# Mutating a minibinder against a phosphoribulokinase/uridine kinase domain-containing protein

Target sequence: MLGDILLITEKHRAAAAVILKHILKNKKERMIVGISGESGSGKTELAHALAKLLRKEDIFAKPLHTDNYYKTHPLERREWRTEHGIENVVGPDEYDWDAIQKNIDDFKKAKISEMPCVDLVTEQVDRLITNFGEVDMLIVDGLYAIKAGEIDLRIFIELTYLETKEKHTKDARGKEVMDEVRWATLAQEHKMVQLLKPMADLLITKNYAVHGQPGQASR

Starting binder sequence: MKYEIRKRGNVYKLYDMRTDELVLYFYYNEKKGKYYFYDEDDYPQYFDSLEELIEFVDEYRRRQ

Here is the predicted structure of the unmutated complex.
Amino acid sequence: MLGDILLITEKHRAAAAVILKHILKNKKERMIVGISGESGSGKTELAHALAKLLRKEDIFAKPLHTDNYYKTHPLERREWRTEHGIENVVGPDEYDWDAIQKNIDDFKKAKISEMPCVDLVTEQVDRLITNFGEVDMLIVDGLYAIKAGEIDLRIFIELTYLETKEKHTKDARGKEVMDEVRWATLAQEHKMVQLLKPMADLLITKNYAVHGQPGQASR
Amino acid sequence: MKYEIRKRGNVYKLYDMRTDELVLYFYYNEKKGKYYFYDEDDYPQYFDSLEELIEFVDEYRRRQ
């Protein structure tokens, strides 16, 4: 997302280096990498760290952030969730999967694509026009990103909102009502994100070590 | 050069995807049906398509 402040640290770079080895071993044309995990787990930081390493290999990767694809407007989302029940609303169904899949298909076909882009400062939704003919690899990141079709390598970050609790608490200074709704949202996201973990090819542990995992579909 | 465009209304920002550098602002004139930007002398440069504008900018940047 444009306007994000990213704190990329050595753990992200080290995990990205391991992921890079897996990509190069199984490289294919127009490969798509998916990165899922809970809020605060470092999904976007990892995606950008990986893209930087791929560039050194002359592979131009572009992140696609699924957080730009909520069905609800950023300014209306909190009220929508509370009005209809956080446990009923929060999950993969909050996203415009048709739009996500269309933009992924545009990448596969090397088309010029128009995508939503949320401006975090103004909370407005811009349009982003990208020539995917100029992009070698797509990195799709978000809570439920690895749910998308066409993902070639599925990565899941195991850190939960409980393990990142201090970060979330610092960001929510002096907002009692907002804090309760936010915590309930994080708890529901946790339930829904964790359902995707068996789909992952690679797991990023809470210590940011990278482990392989066979898919569960063969069982 | 690998380009990306961020648009809000009739205001467009051209980015170099490799460097994340903002290259220039450009606009769309609805009456003319053309894209345009102001060169360093404040003269408007008009283009029939995004592709033509991007090609011109890419050529100009390579000469610099």

The target is a phosphoribulokinase/uridine kinase domain-containing protein from the Bacteroidota/Chlorobiota group. The first strand of the 64-residue binder pairs with the target strand that carries Arg127 and Ile129. The target's Asp119 and Asp126 lie toward one end of this site, and its Phe60 and Glu134 toward the other.

All structures and binding effects described here are inferred by computation, not observed in experiments. Each step mutates the best design so far and is compared with it.

## Step 1: R8M

What happens when methionine replaces Arg8 in the binder's first strand?

Result: Predicted affinity falls sharply. Arg8 forms salt bridges with the target's Asp119 and Asp126, hydrogen-bonds to its Thr122 and rests against its Gln124. Methionine has no charge, and the mutant cannot be placed reliably on the target, suggesting that this polar network anchors the binder. Arg8 stays.

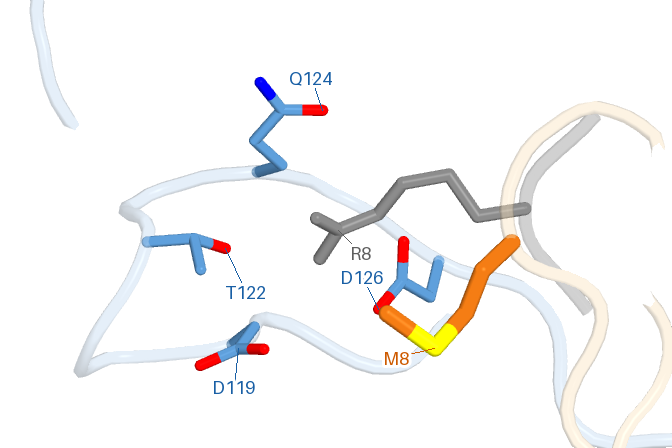
R8M, with the old side chain in gray, the new one in orange, and target residues Asp119, Thr122, Gln124 and Asp126 in blue. The close-ups each come from a single predicted structure, whose polar contacts are dashed; a bond that most other predictions lack is treated as absent in the text.

## Step 2: R6A

How does trimming the binder's nearby Arg6 to alanine affect binding?

Result: The mutation is predicted to diminish binding. Arg6 pairs with the same two target aspartates and touches the target's Leu2, whereas alanine only grazes its Arg127 and Leu128. Binder Tyr3 gains contact with target Asn131, apparently too little to offset the lost salt bridges. Arg6 is retained.

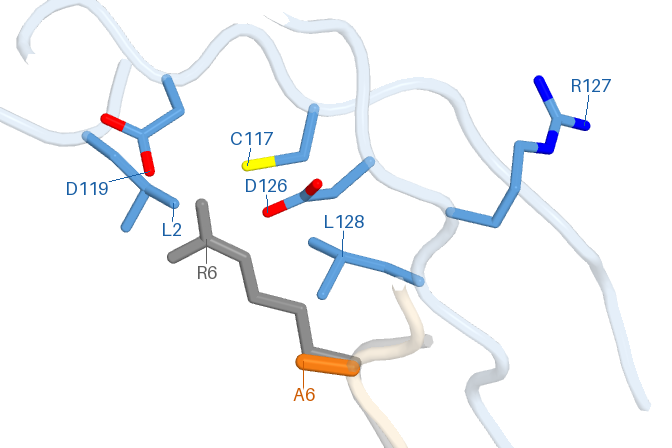
R6A among target residues including Leu2, Asp119, Asp126, Arg127 and Leu128.

## Step 3: Y3W

What does tryptophan do in place of Tyr3, early in the binder's strand?

Result: Predicted affinity rises. Tyrosine makes little contact with the target's Asn131, while tryptophan lies against that residue and the target's Ile112 and Ile129. Its larger ring system probably covers this hydrophobic patch more fully. Y3W is carried forward.

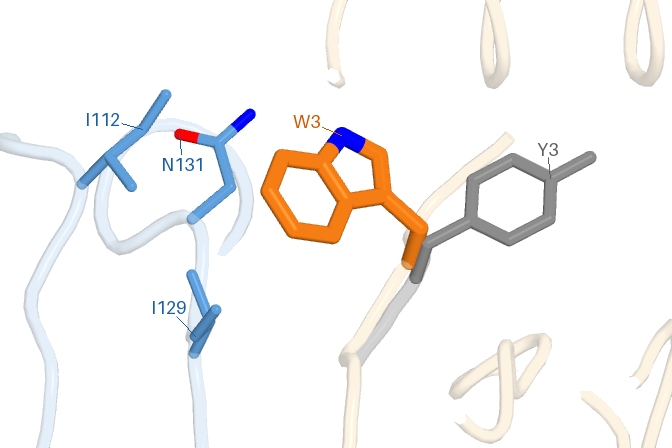
Y3W beside target residues Ile112, Ile129 and Asn131.

## Step 4: R8Y

How does tyrosine compare with arginine at binder position 8?

Result: It is predicted to diminish binding greatly. As with methionine, no dependable bound arrangement emerges. Tyrosine can form hydrogen bonds but cannot replace the salt bridges to the target's Asp119 and Asp126, which likely explains the loss. The mutation is discarded.

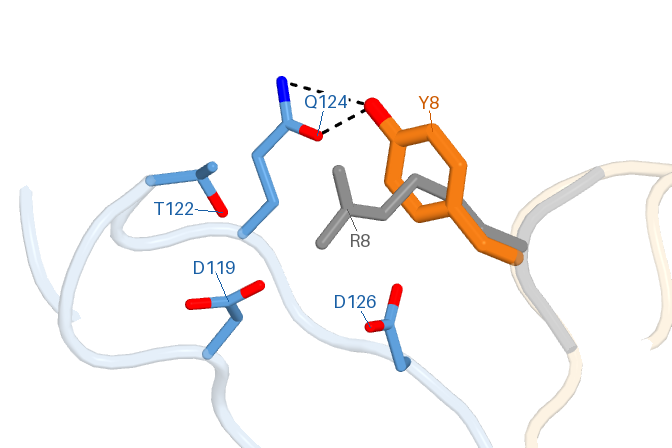
R8Y with target residues Asp119, Thr122, Gln124 and Asp126.

## Step 5: M17R

What follows when Met17, in a binder loop, becomes arginine?

Result: Predicted affinity falls steeply. Methionine rests against the target's Phe60, while the mutant's position on the target is uncertain. A positive charge may be unwelcome at this nonpolar contact close to the target's Lys62, though there are no reliable new contacts to confirm it. Met17 stays.

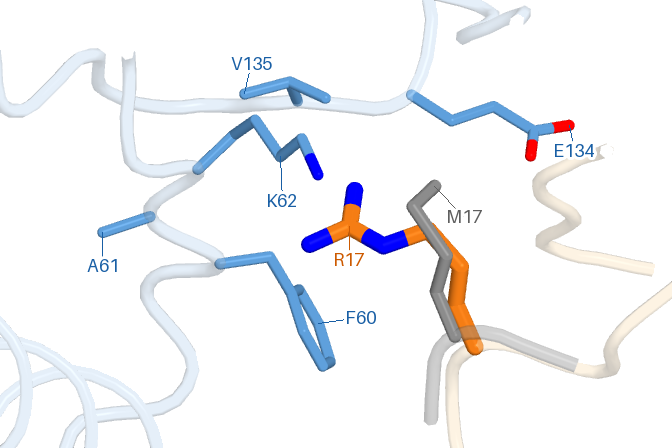
M17R near target residues Phe60, Ala61, Lys62, Glu134 and Val135.

## Step 6: W3I

How does the binder fare with isoleucine in place of Trp3?

Result: Predicted affinity falls. Isoleucine loses the packing against the target's Ile112 and Ile129 and only brushes its Asn131, although binder Met17 gains contact with target Thr130. Position 3 seems to need reach as well as hydrophobicity. Trp3 is kept.

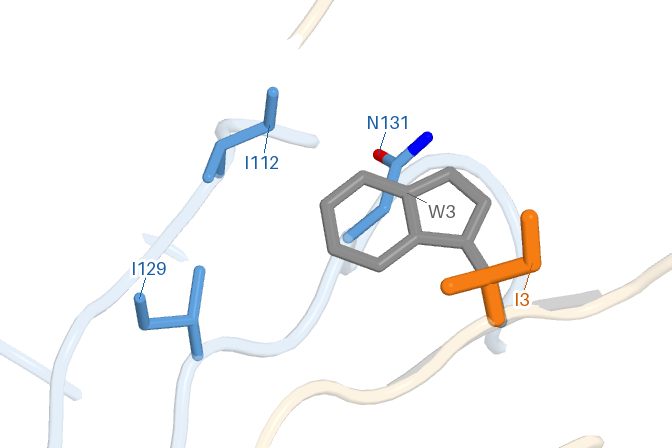
W3I beside target residues Ile112, Ile129 and Asn131.

## Step 7: K7P

What is the effect of proline at Lys7, within the binder's paired strand?

Result: The mutation is predicted to diminish binding severely. Proline still touches the target's Arg127 and Ile129, but loses lysine's salt bridge to target Glu114 and the backbone hydrogen bond with Arg127. The binder's flanking Arg6 and Arg8 also lose contacts. Lacking a backbone NH, proline probably disrupts the strand pairing that positions them. Lys7 remains.

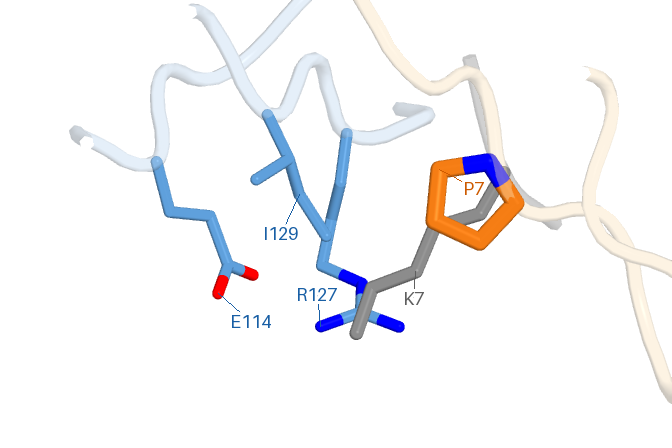
K7P with target residues Glu114, Arg127 and Ile129.

## Step 8: I5L

What changes when Ile5, midway along the binder's strand, becomes leucine?

Result: Predicted affinity is essentially unchanged. Both residues lie against the target's Ile129 and share a backbone hydrogen bond with it, so either shape appears to serve. An added contact between binder Met17 and target Thr130 brings no evident gain. The best design so far keeps Ile5.

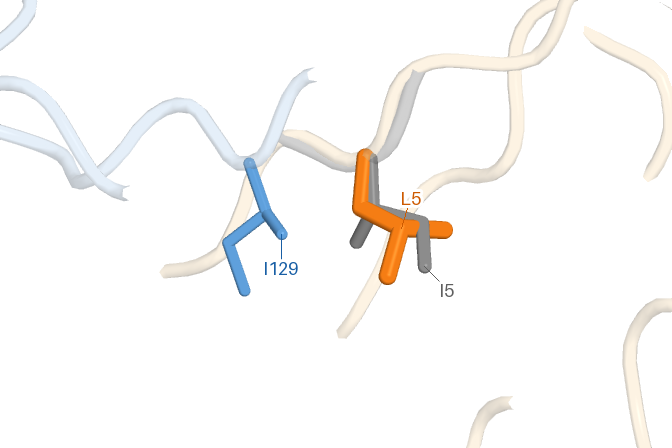
I5L next to target residue Ile129.

## Step 9: K2A

What comes of shortening Lys2, in the binder's opening loop, to alanine?

Result: The mutation is predicted to boost binding. Alanine still touches the target's Glu134, but gives up a salt bridge and a hydrogen bond to it, along with contact with target Phe60. Elsewhere, binder Trp3 gains a backbone hydrogen bond with target Asn131, and binder Met17 reaches target Lys62 and Thr130, while binder Lys7 leaves target Ile129. The small side chain may let the strands pair further, outweighing the losses. K2A joins Y3W.

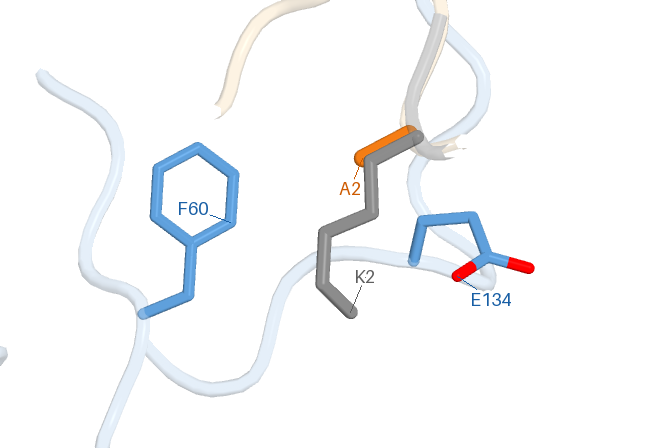
K2A beside target residues Phe60 and Glu134.

## Step 10: A2Y

How does tyrosine perform at the same binder position?

Result: Predicted affinity falls sharply. Tyrosine touches the target's Phe60 and Val135 as well as its Glu134. However, the backbone bond between binder Trp3 and target Asn131 disappears, as does the packing of binder Glu4 and Met17 against target Thr130 and Phe60, respectively. The ring seems to gain its contacts at its neighbours' expense. Ala2 stays.

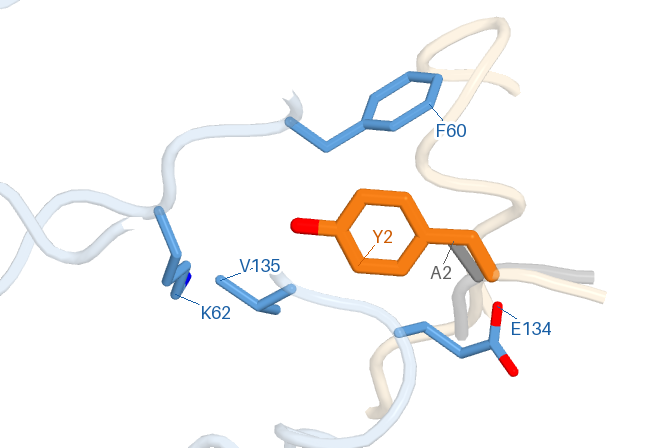
A2Y among target residues Phe60, Lys62, Glu134 and Val135.

## Step 11: M1F+K7Q+R18K

What happens when the binder takes phenylalanine at its N-terminus, glutamine at strand position 7 and lysine at loop position 18?

Result: Together, the mutations are predicted to boost binding. Where Met1 hardly meets the target's Glu134, Phe1 hydrogen-bonds through its backbone to target Asn131. Gln7 loses the salt bridge to target Glu114, but keeps the backbone pairing with target Arg127 and adds a hydrogen bond to it.

Lys18 preserves Arg18's backbone bond to target Arg55 and its contact with target Phe60. It also packs against Arg55, without the earlier close approach of positive charges. Any of these changes could help, and their contributions cannot be separated. All three are carried forward.

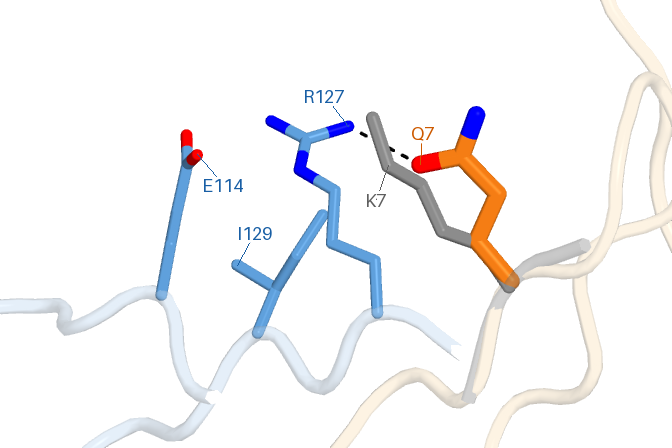
K7Q with target residues Glu114, Arg127 and Ile129.

## Step 12: Q7R

How does arginine compare with the binder's new Gln7?

Result: Predicted affinity holds about level. Arginine regains the salt bridge to target Glu114 and gives up glutamine's extra hydrogen bond to target Arg127, leaving the backbone pairing intact. The two side-chain interactions may be of similar value. Gln7 is retained.

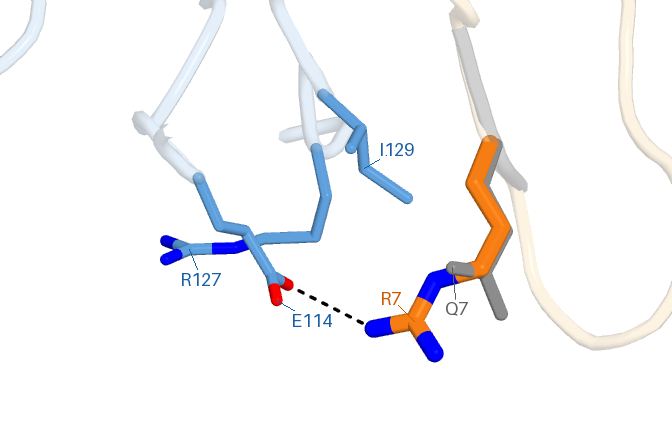
Q7R beside target residues Glu114, Arg127 and Ile129.

## Step 13: R8L

What does leucine do in place of the binder's Arg8?

Result: It is predicted to diminish binding. Leucine still rests against the target's Gln124 and Asp126, but the salt bridges and side-chain hydrogen bonds are gone. Packing alone seems an incomplete substitute. The loss is milder than with methionine or tyrosine, though those mutations start from different designs. Arg8 stays.

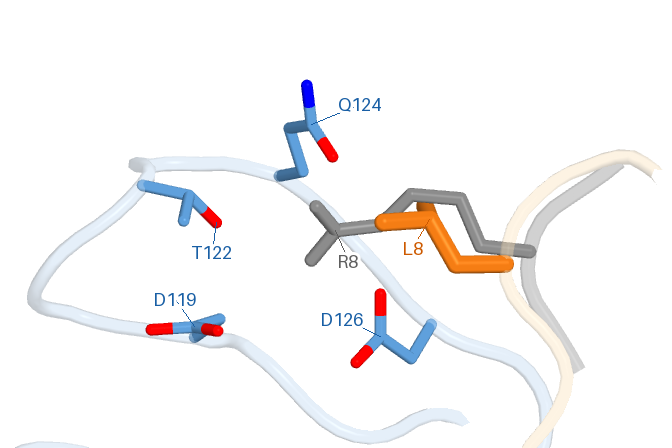
R8L with target residues Asp119, Thr122, Gln124 and Asp126.

## Step 14: A2D

What is the effect of aspartate at the binder's loop position 2?

Result: Predicted affinity falls a long way. Where alanine simply touches the target's Glu134, aspartate brings a like charge close to it. Binder Phe1 and Trp3 lose their backbone hydrogen bonds to target Asn131, and binder Lys18 no longer packs against target Arg55. Repulsion plausibly loosens this end of the interface. Ala2 is kept.

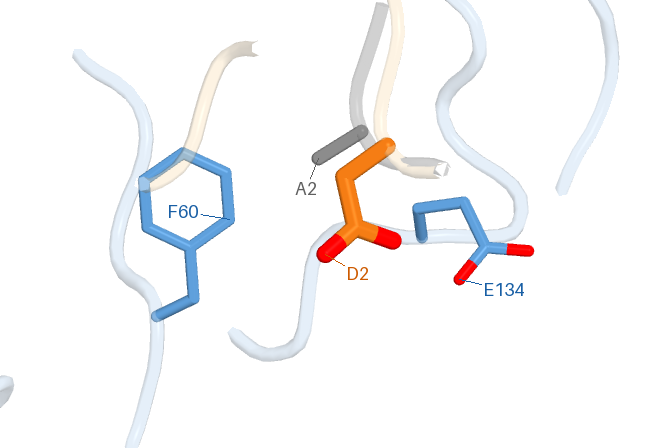
A2D near target residues Phe60 and Glu134.

## Step 15: E4P

What follows when Glu4, in the binder's strand, becomes proline?

Result: The mutation is predicted to diminish binding drastically. Glu4 forms a salt bridge with the target's Lys62, hydrogen-bonds to its Thr130 and lies against its Leu128. With proline, no convincing complex emerges. Both the loss of these contacts and distortion of the strand could contribute. Glu4 remains.

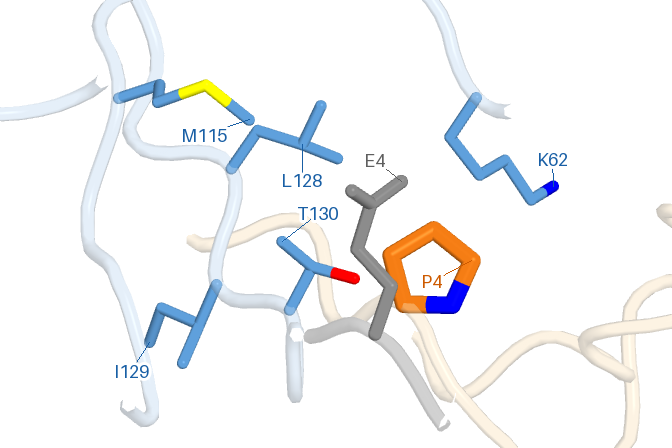
E4P among target residues Lys62, Met115, Leu128, Ile129 and Thr130.

## The final design: M1F+K2A+Y3W+K7Q+R18K

The best design overall comes from step 11, and its predicted affinity is far above that of the starting binder.

Final sequence: FAWEIRQRGNVYKLYDMKTDELVLYFYYNEKKGKYYFYDEDDYPQYFDSLEELIEFVDEYRRRQ

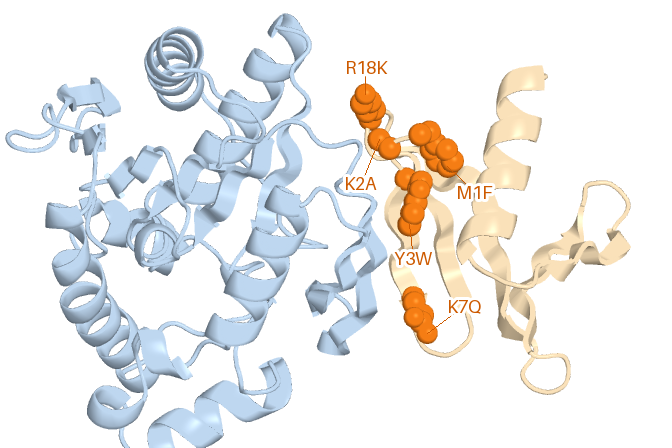
The final complex, with the target in pale blue, the binder in pale orange and the side chains that differ from the start as orange spheres.

## What this target wants from a binder

The predictions favor a binder strand whose backbone pairs with the target's Arg127, Ile129 and Asn131. Along it, they favor arginines at positions 6 and 8, facing the target's Asp119 and Asp126, and tryptophan at position 3, covering its Ile112 and Ile129. Binder Glu4 complements target Lys62, although only proline is compared with it. Binder position 5 accepts isoleucine or leucine, and position 7 accepts long polar side chains such as glutamine or arginine.

In the binder's loops, the predictions favor a small, neutral residue at position 2 and methionine over arginine at position 17, beside the target's Phe60. Binder Phe1 and Lys18 are supported only as part of a combined change.

The changes to avoid, by these predictions, are proline in the paired strand, uncharged replacements for Arg6 or Arg8, a smaller side chain at position 3, and a bulky or acidic one at position 2. Extra side-chain contacts seem not to pay when they come at the cost of backbone pairing.